This is a nanobody design against a Holliday junction resolvase from Nanoarchaeota, an enzyme of the family that cuts four-way DNA junctions. The sequence used may be a single domain of it.

Target: MANNYKIGYYYERKVKSILEKQGYTTWRTPGSHSPIDIIALSRDGKIKLIQVKRNRKKIKLHNINYMDLYQLYNLVKYYEKSQNIDIEVWIFNENNLDIYNKNDILNIKNAISLQS

Starting nanobody: QVQLVESGGGSVQAGGSLRLSCVASGDTLIIQQMGWFRQAPGKEREGVAALRKAVESFYYADSVKGRFTVSLDNAKNTVYLQMNSLKPEDTALYYCAASNVAGKVTIRPSEFDYWGQGTQVTVSA

Residues are numbered sequentially along each chain as shown, so the nanobody numbers do not follow an antibody scheme. The structures and the direction of every binding change are computed predictions, and no measurement has confirmed them.

The site centers on a strand of the target, N96 to Y100, with W90 in another strand position and N95 and N101 in the adjoining loops. Around it lie the helical residues K14, I18, Q22 and D104, and two loop lysines, K58 and K60. The surface is mixed: greasy patches at I18, W90 and L97, an aromatic ring at Y100, acids at D98 and D104, and exposed backbone along the strand.

In the starting model, CDR1 and CDR2 make most of the contacts. The binder's L29 packs against K14, F92, N96 and L97, and I30 covers I18. The Q32 side chain hydrogen-bonds to the backbone of L97 and I99. R52 bonds to the backbone of I99 and forms a salt bridge with D104, while K53 reaches N96 and the backbone of L97. A54 sits against D98 and Y100, its own backbone bonding to Y100, and V55 also packs on Y100. From the framework, N74 bonds to N96. CDR3 contributes mainly A102, against I99.

## V55H and G103E

The first candidate carries two swaps, V55H in CDR2 and G103E in CDR3. Computed binding goes down, so the parent sequence stays as it was.

V55 is a small greasy contact for the target's Y100. H55 keeps that packing and adds a hydrogen bond to D104, while E103 gains a backbone hydrogen bond to N101, where G103 made only slight contact. Against this, A102 loses its packing on I99. That loss may contribute, but the contacts alone do not explain why a candidate with new hydrogen bonds scores lower.

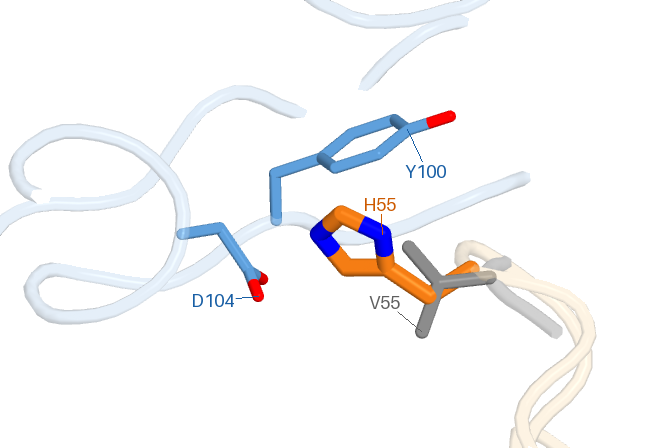
The V55H swap, old side chain gray and new one orange, with target residues Y100 and D104 in blue. These views use one predicted model apiece and draw its polar contacts as dashes; some don't hold up in repeat predictions, and the text doesn't count them.

## L29G and N100S

Here L29G removes a CDR1 side chain and N100S trims one in CDR3. Computed binding goes down again, and the parent sequence is kept.

L29 packs on K14, F92, N96 and L97. G29 has no side chain to do so and is left with a backbone-to-backbone hydrogen bond to L97. The binder's residue 100 touches the target only lightly in either form, near Q22. Elsewhere K53 gains a salt bridge with D98, but A54 loses its backbone bond to Y100 and N74 its bond to N96. The likeliest reason is the lost greasy contact at L29, though N100S came along with it.

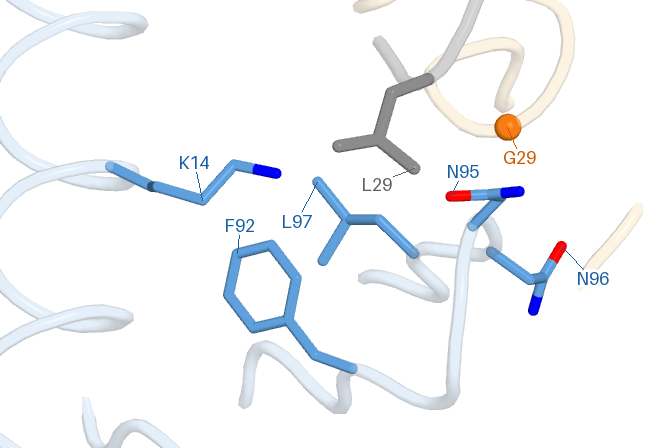
The L29G swap, with target residues K14, F92, N95, N96 and L97.

## K53T and A54G

Two neighbors in CDR2 change together, K53T and A54G. Computed binding goes down sharply; the parent sequence carries on.

K53 is a long, charged side chain that hydrogen-bonds to N96 and to the backbone of L97. A54 packs on D98 and Y100. The model cannot place this candidate with confidence, so its new contacts cannot be read. T53 is shorter and uncharged, and probably cannot replace what K53 does, but the pair does not reveal which swap costs more.

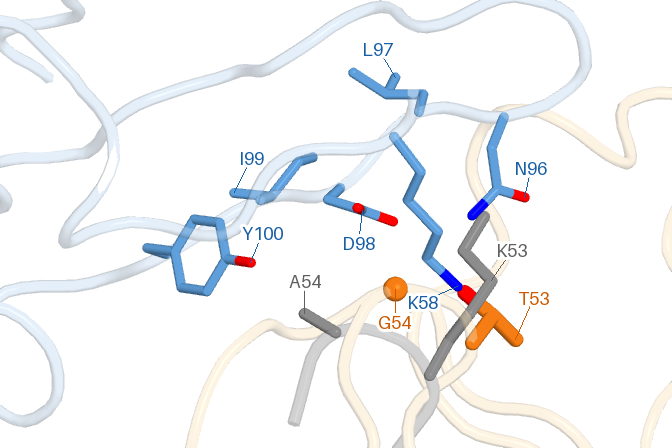
The K53T and A54G swaps, with target residues K58, N96, L97, D98, I99 and Y100.

## L29F and V55D

This candidate combines L29F in CDR1 with V55D in CDR2. Computed binding goes down, and neither swap is carried forward.

F29 is still greasy, and it packs on K14, I18 and L97, giving up F92 and N96. D55 loses the packing on Y100 and only grazes K60. N74 also loses its hydrogen bond to N96. An acid is a poor substitute for a greasy side chain against an aromatic ring, which may account for part of the drop; the larger ring at position 29 may matter too.

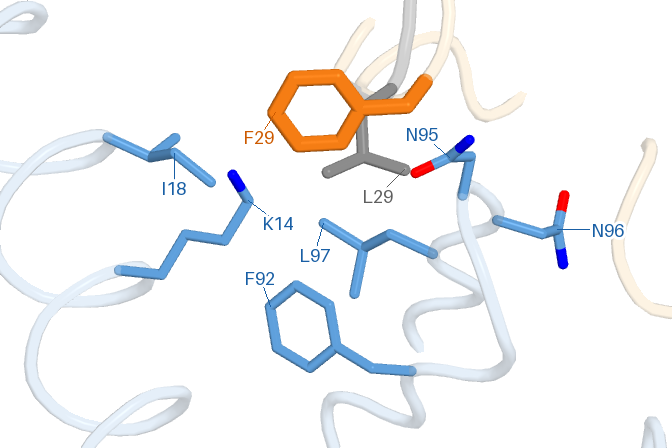
The L29F swap, with target residues K14, I18, F92, N95, N96 and L97.

## L29A, Q32L, R52Y and N100H

Four swaps arrive at once: L29A and Q32L in CDR1, R52Y in CDR2 and N100H in CDR3. The fall in computed binding is large, and the parent sequence is unchanged.

Three of these positions hold substantial contacts. L29 supplies greasy packing, Q32 hydrogen-bonds to the backbone of L97 and I99, and R52 bonds to the I99 backbone and pairs with D104. N100 does little. No trustworthy placement emerges for the candidate. L32 cannot make the side-chain hydrogen bonds of Q32, and Y52 has no positive charge to offer D104, so several losses plausibly add up; their shares cannot be separated.

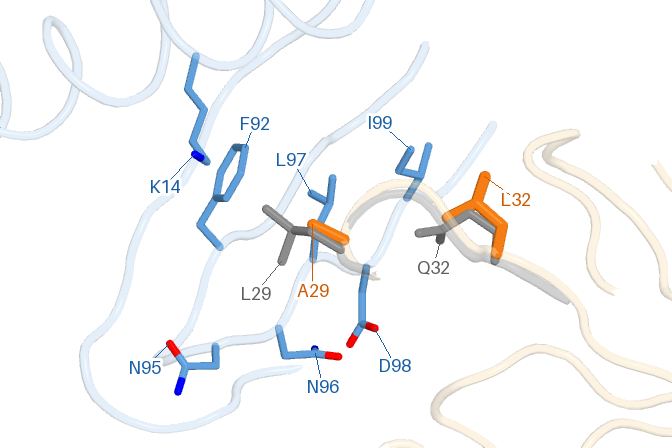
The L29A and Q32L swaps laid onto the parent's pose, with target residues K14, F92, N95, N96, L97, D98 and I99.

## R52H, V55P, N100L and G103N

Another group of four: R52H and V55P in CDR2, N100L and G103N in CDR3. Computed binding drops a long way, and the parent sequence holds.

R52 is again the most heavily engaged of these residues, with its bond to the I99 backbone and its salt bridge to D104. V55 packs on Y100, while N100 and G103 make only marginal contact with Q22 and N101. The predicted complex is too uncertain to show what replaces them. H52 is shorter than arginine and less reliably charged, so a weakened pairing with D104 is a reasonable suspicion, not an isolated cause.

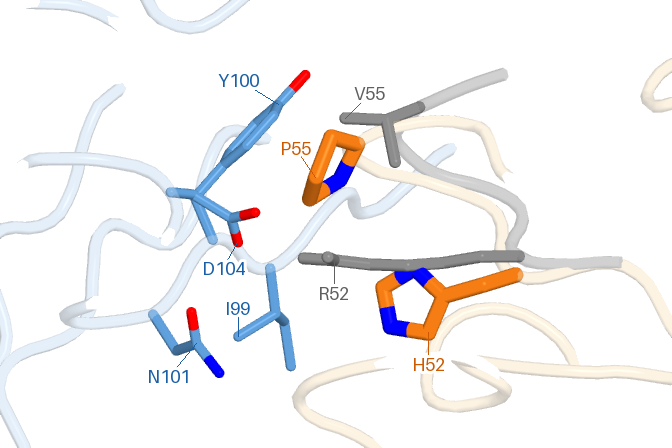
The R52H and V55P swaps laid onto the parent's pose, with target residues I99, Y100, N101 and D104.

## R52K and A54K

Now R52K keeps a positive charge in CDR2, and A54K adds one two residues along. Computed binding falls steeply, so both swaps are dropped.

R52 serves I99 and D104; A54 is a small residue packed on D98 and Y100. The model gives no dependable pose for K52 or K54. A long lysine in place of a compact alanine probably does not fit that close contact, even with the acid D98 nearby, but R52K may share the blame.

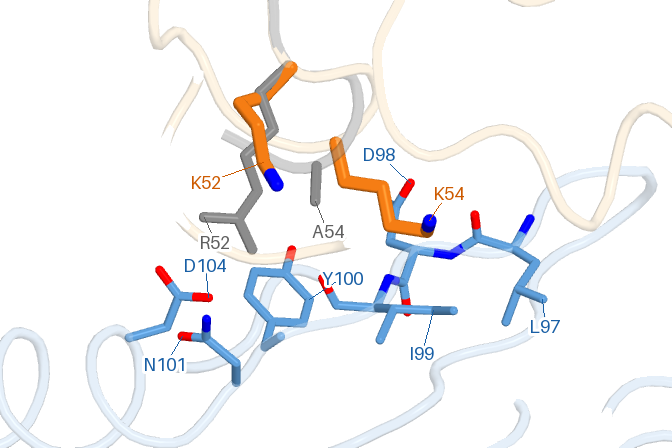
The R52K and A54K swaps laid onto the parent's pose, with target residues L97, D98, I99, Y100, N101 and D104.

## I30A and E56D

This candidate pairs I30A in CDR1 with E56D in CDR2. Computed binding goes up, and the candidate becomes the new parent sequence.

I30 packs on I18. A30 is much smaller and makes only light contact with I18 and L97. Residue 56 has no steady contact with the target as either glutamate or aspartate. On contacts alone, this looks like a small loss, so they do not explain the gain.

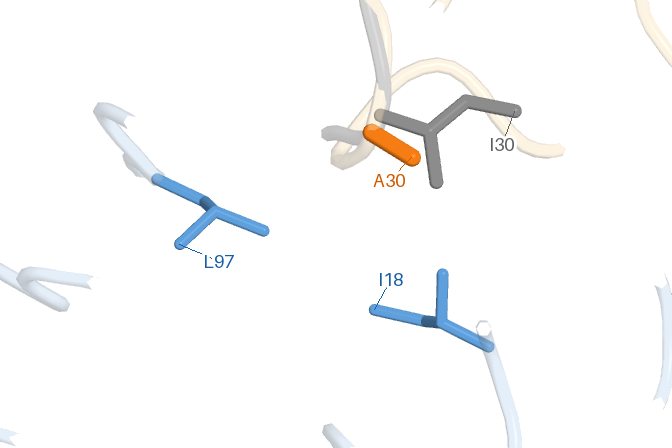
The I30A swap, with target residues I18 and L97.

## L29N and R52Y

On the new parent sequence, L29N and R52Y are tried together. Computed binding goes down by a wide margin, and the parent sequence remains.

L29 now packs on N96 and L97, and R52 keeps its bond to the I99 backbone and its salt bridge with D104. The candidate has no reliably predicted pose. N29 is polar where the parent is greasy, and Y52 lacks the charge that pairs with D104; either loss could hurt, and the trial does not tell them apart.

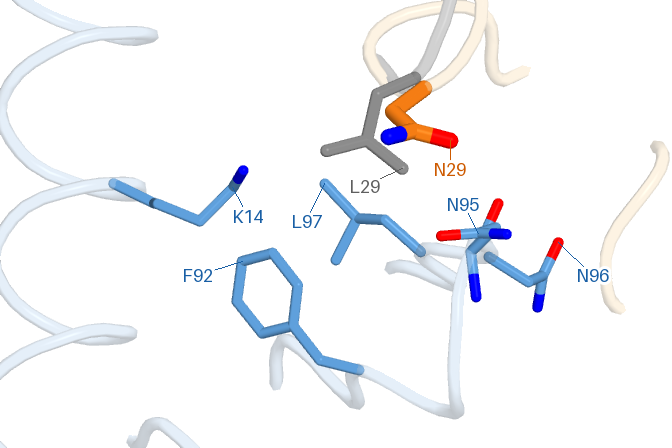
The L29N swap laid onto the parent's pose, with target residues K14, F92, N95, N96 and L97.

## K53T and A54W

K53T returns, this time beside A54W. Computed binding drops heavily, and the parent sequence is retained.

The parent contacts are the familiar ones: K53 to N96 and the L97 backbone, A54 against D98 and Y100. Once more the binding mode cannot be predicted with confidence. Tryptophan is far larger than alanine and probably crowds a tight spot, although T53 also gives up a long, charged side chain.

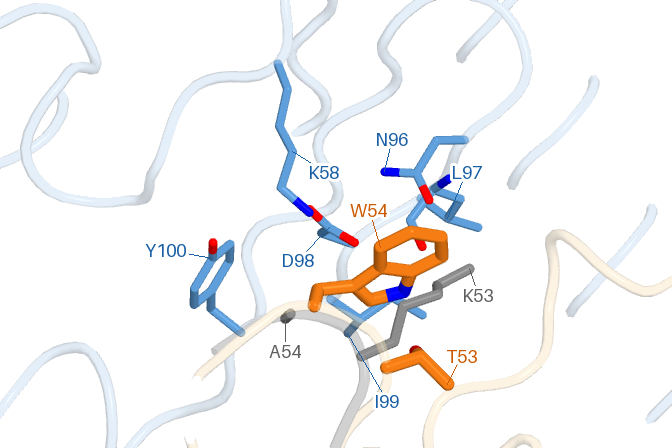
The K53T and A54W swaps laid onto the parent's pose, with target residues K58, N96, L97, D98, I99 and Y100.

## L29E and A54K

Two charges go in, L29E in CDR1 and A54K in CDR2. Computed binding falls far below that of the parent sequence, which stays in place.

L29 packs on N96 and L97, and A54 on D98 and Y100. Neither new side chain can be located reliably against the target. E29 puts a charge where a greasy side chain sat, a likely penalty even with K14 in the area, and K54 again adds bulk. The two effects remain entangled.

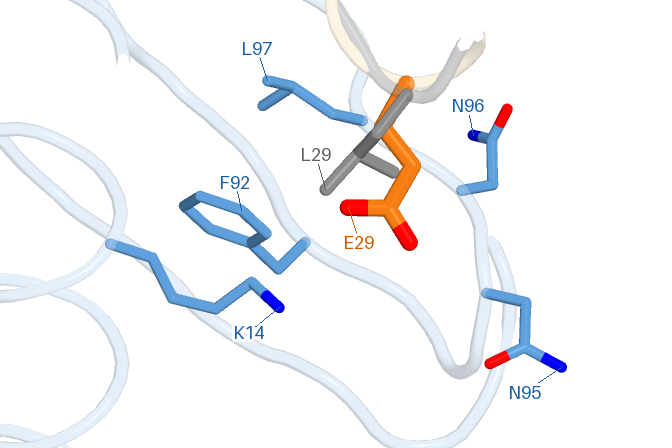
The L29E swap laid onto the parent's pose, with target residues K14, F92, N95, N96 and L97.

## R52K and V55T

R52K is back, now with V55T. Computed binding goes down strongly, and the parent sequence does not change.

This time the contacts are readable. K52 keeps the salt bridge with D104 but loses the hydrogen bond to the I99 backbone. T55 still packs on Y100, and D27 gains a salt bridge with the target's K21. The missing bond to I99 is the clearest deficit, which suggests that positive charge alone does not replace arginine here.

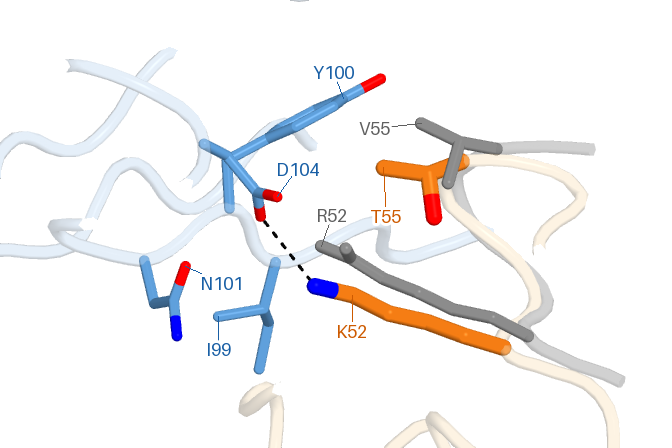
The R52K and V55T swaps, with target residues I99, Y100, N101 and D104.

## A30I, Q32D, A54H and A102L

This candidate restores isoleucine with A30I and adds Q32D, A54H and A102L. Computed binding goes down by a large amount; all four swaps are set aside.

A30 touches I18 and L97 lightly. Q32 bonds to the backbone of L97 and I99 and packs on D98 and I99, A54 packs on D98 and Y100, and A102 packs on I99. The model settles on no clear arrangement for the replacements. D32 brings a negative charge close to the target's D98, a plausible source of repulsion, but with four swaps no single one can be held responsible.

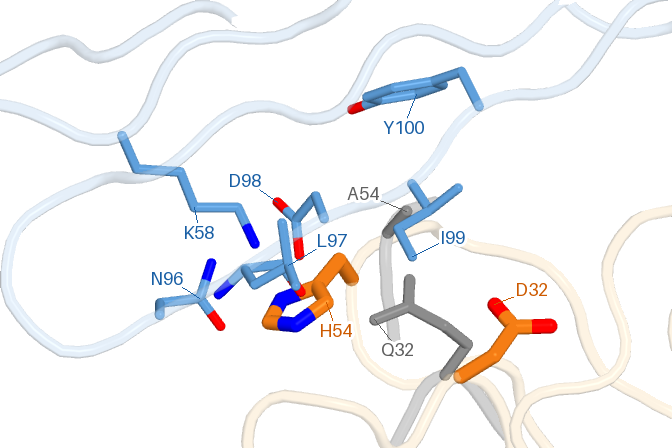
The Q32D and A54H swaps laid onto the parent's pose, with target residues K58, N96, L97, D98, I99 and Y100.

## M34Y and S99T

Both swaps fall away from the interface: M34Y in CDR1 and S99T in CDR3. Computed binding goes up, and both enter the parent sequence.

Neither residue has a steady target contact before or after. Any benefit would have to be indirect, perhaps through the shape or stability of the loops, but the contacts offer no evidence for it.

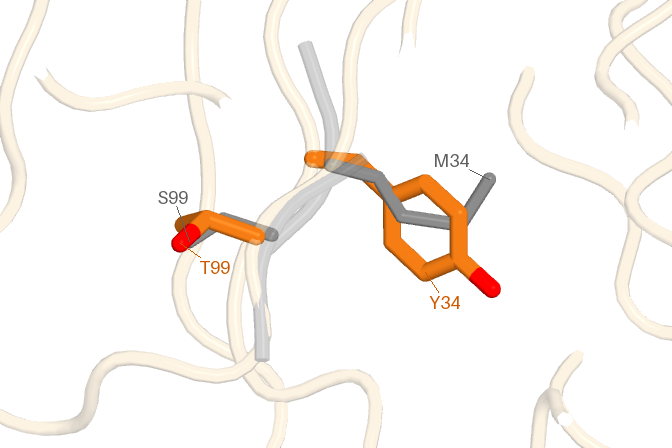
The M34Y and S99T swaps, with no target residue close enough to be drawn.

## A30M, V55T, K104D and V105P

The swaps are A30M in CDR1, V55T in CDR2, and K104D and V105P in CDR3. Computed binding goes up, and the candidate becomes the parent sequence.

M30 packs on I18 and W90, where A30 made only light contact. T55 gives up Y100 but gains a backbone hydrogen bond to K60. Nearby, K53 adds a backbone bond to K58, and D56 now forms a salt bridge with K60. One feature looks unfavorable: the binder's D104 lies near the target's own D104, like charge near like. P105 has no steady contact. The added greasy packing and the lysine contacts plausibly outweigh that clash, though the credit cannot be divided among the four swaps.

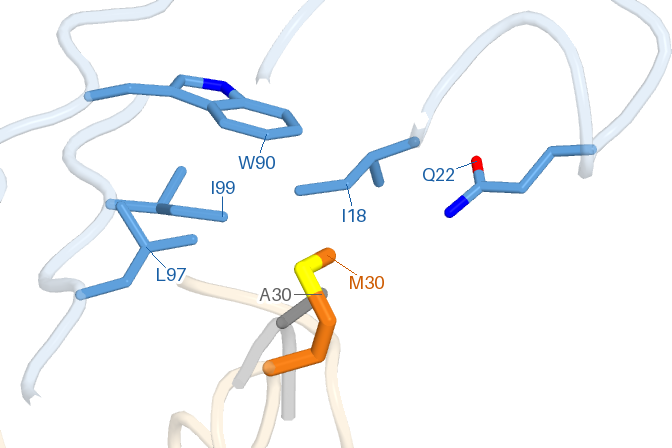
The A30M swap, with target residues I18, Q22, W90, L97 and I99.

## L29S and D56N

The last candidate has L29S in CDR1 and D56N in CDR2. Computed binding goes down greatly, so the parent sequence stands.

L29 packs on N96 and L97; S29 retains only a backbone-to-backbone hydrogen bond with L97. D56 forms salt bridges with K58 and K60, while the uncharged N56 has no steady contact. M30 also loses W90, and K53 its backbone bond to K58. Losing greasy packing and a charge pairing together fits the result. The close approach of the two D104 residues disappears as well, without rescuing the candidate.

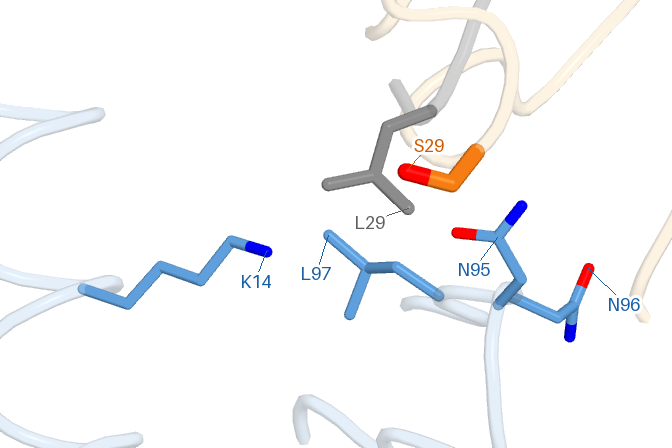
The L29S swap, with target residues K14, N95, N96 and L97.

## The final design

The best design overall is the parent sequence left standing after that candidate. It differs from the start by I30M, M34Y, V55T, E56D, S99T, K104D and V105P, and its computed binding is far higher than the starting design's.

Final nanobody: QVQLVESGGGSVQAGGSLRLSCVASGDTLMIQQYGWFRQAPGKEREGVAALRKATDSFYYADSVKGRFTVSLDNAKNTVYLQMNSLKPEDTALYYCAATNVAGDPTIRPSEFDYWGQGTQVTVSA

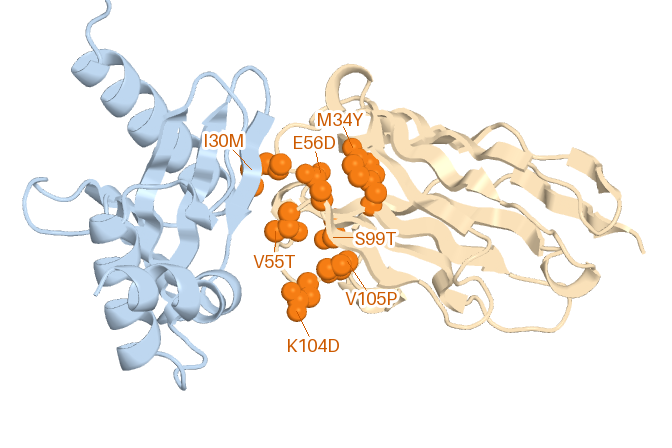
The whole final complex, target pale blue and binder pale orange, with the side chains that differ from the start as orange spheres.

## What this target wants from a binder

The predictions favor a binder that follows the strand from N96 to Y100 with a greasy residue at 29, hydrogen-bonding side chains at 32, 52 and 53, and a small residue at 54.

Leucine is the best residue tried at 29. Glycine, alanine, serine, asparagine, glutamate and even phenylalanine all appear in candidates that score lower, though always alongside other swaps. Position 30 is more forgiving: alanine and then methionine both arrive with gains, and methionine reaches I18 and W90.

Q32 and R52 are best left alone. Every candidate that changes either one falls far behind, including both with lysine at 52, one of which still pairs with D104. K53 also looks worth keeping, although threonine was tried there only beside a change at A54. At 54 itself, glycine, lysine, tryptophan and histidine all accompany large losses, so alanine's size seems to suit the contact with D98 and Y100.

Position 55 depends on its company. Threonine appears in one losing candidate and one winning one, while histidine, aspartate and proline appear only in losing ones. An acid at 56 is favored once it can reach K58 and K60. An acid at 104 in the binder is harder to recommend: it came in with a gain, yet it sits near the target's D104, and it was never tested alone.

The things to avoid are polar or charged replacements at 29, loss of arginine at 52, and bulk at 54. The gains involving residues 34 and 99 are a reminder that some predicted improvements have no visible cause at the interface.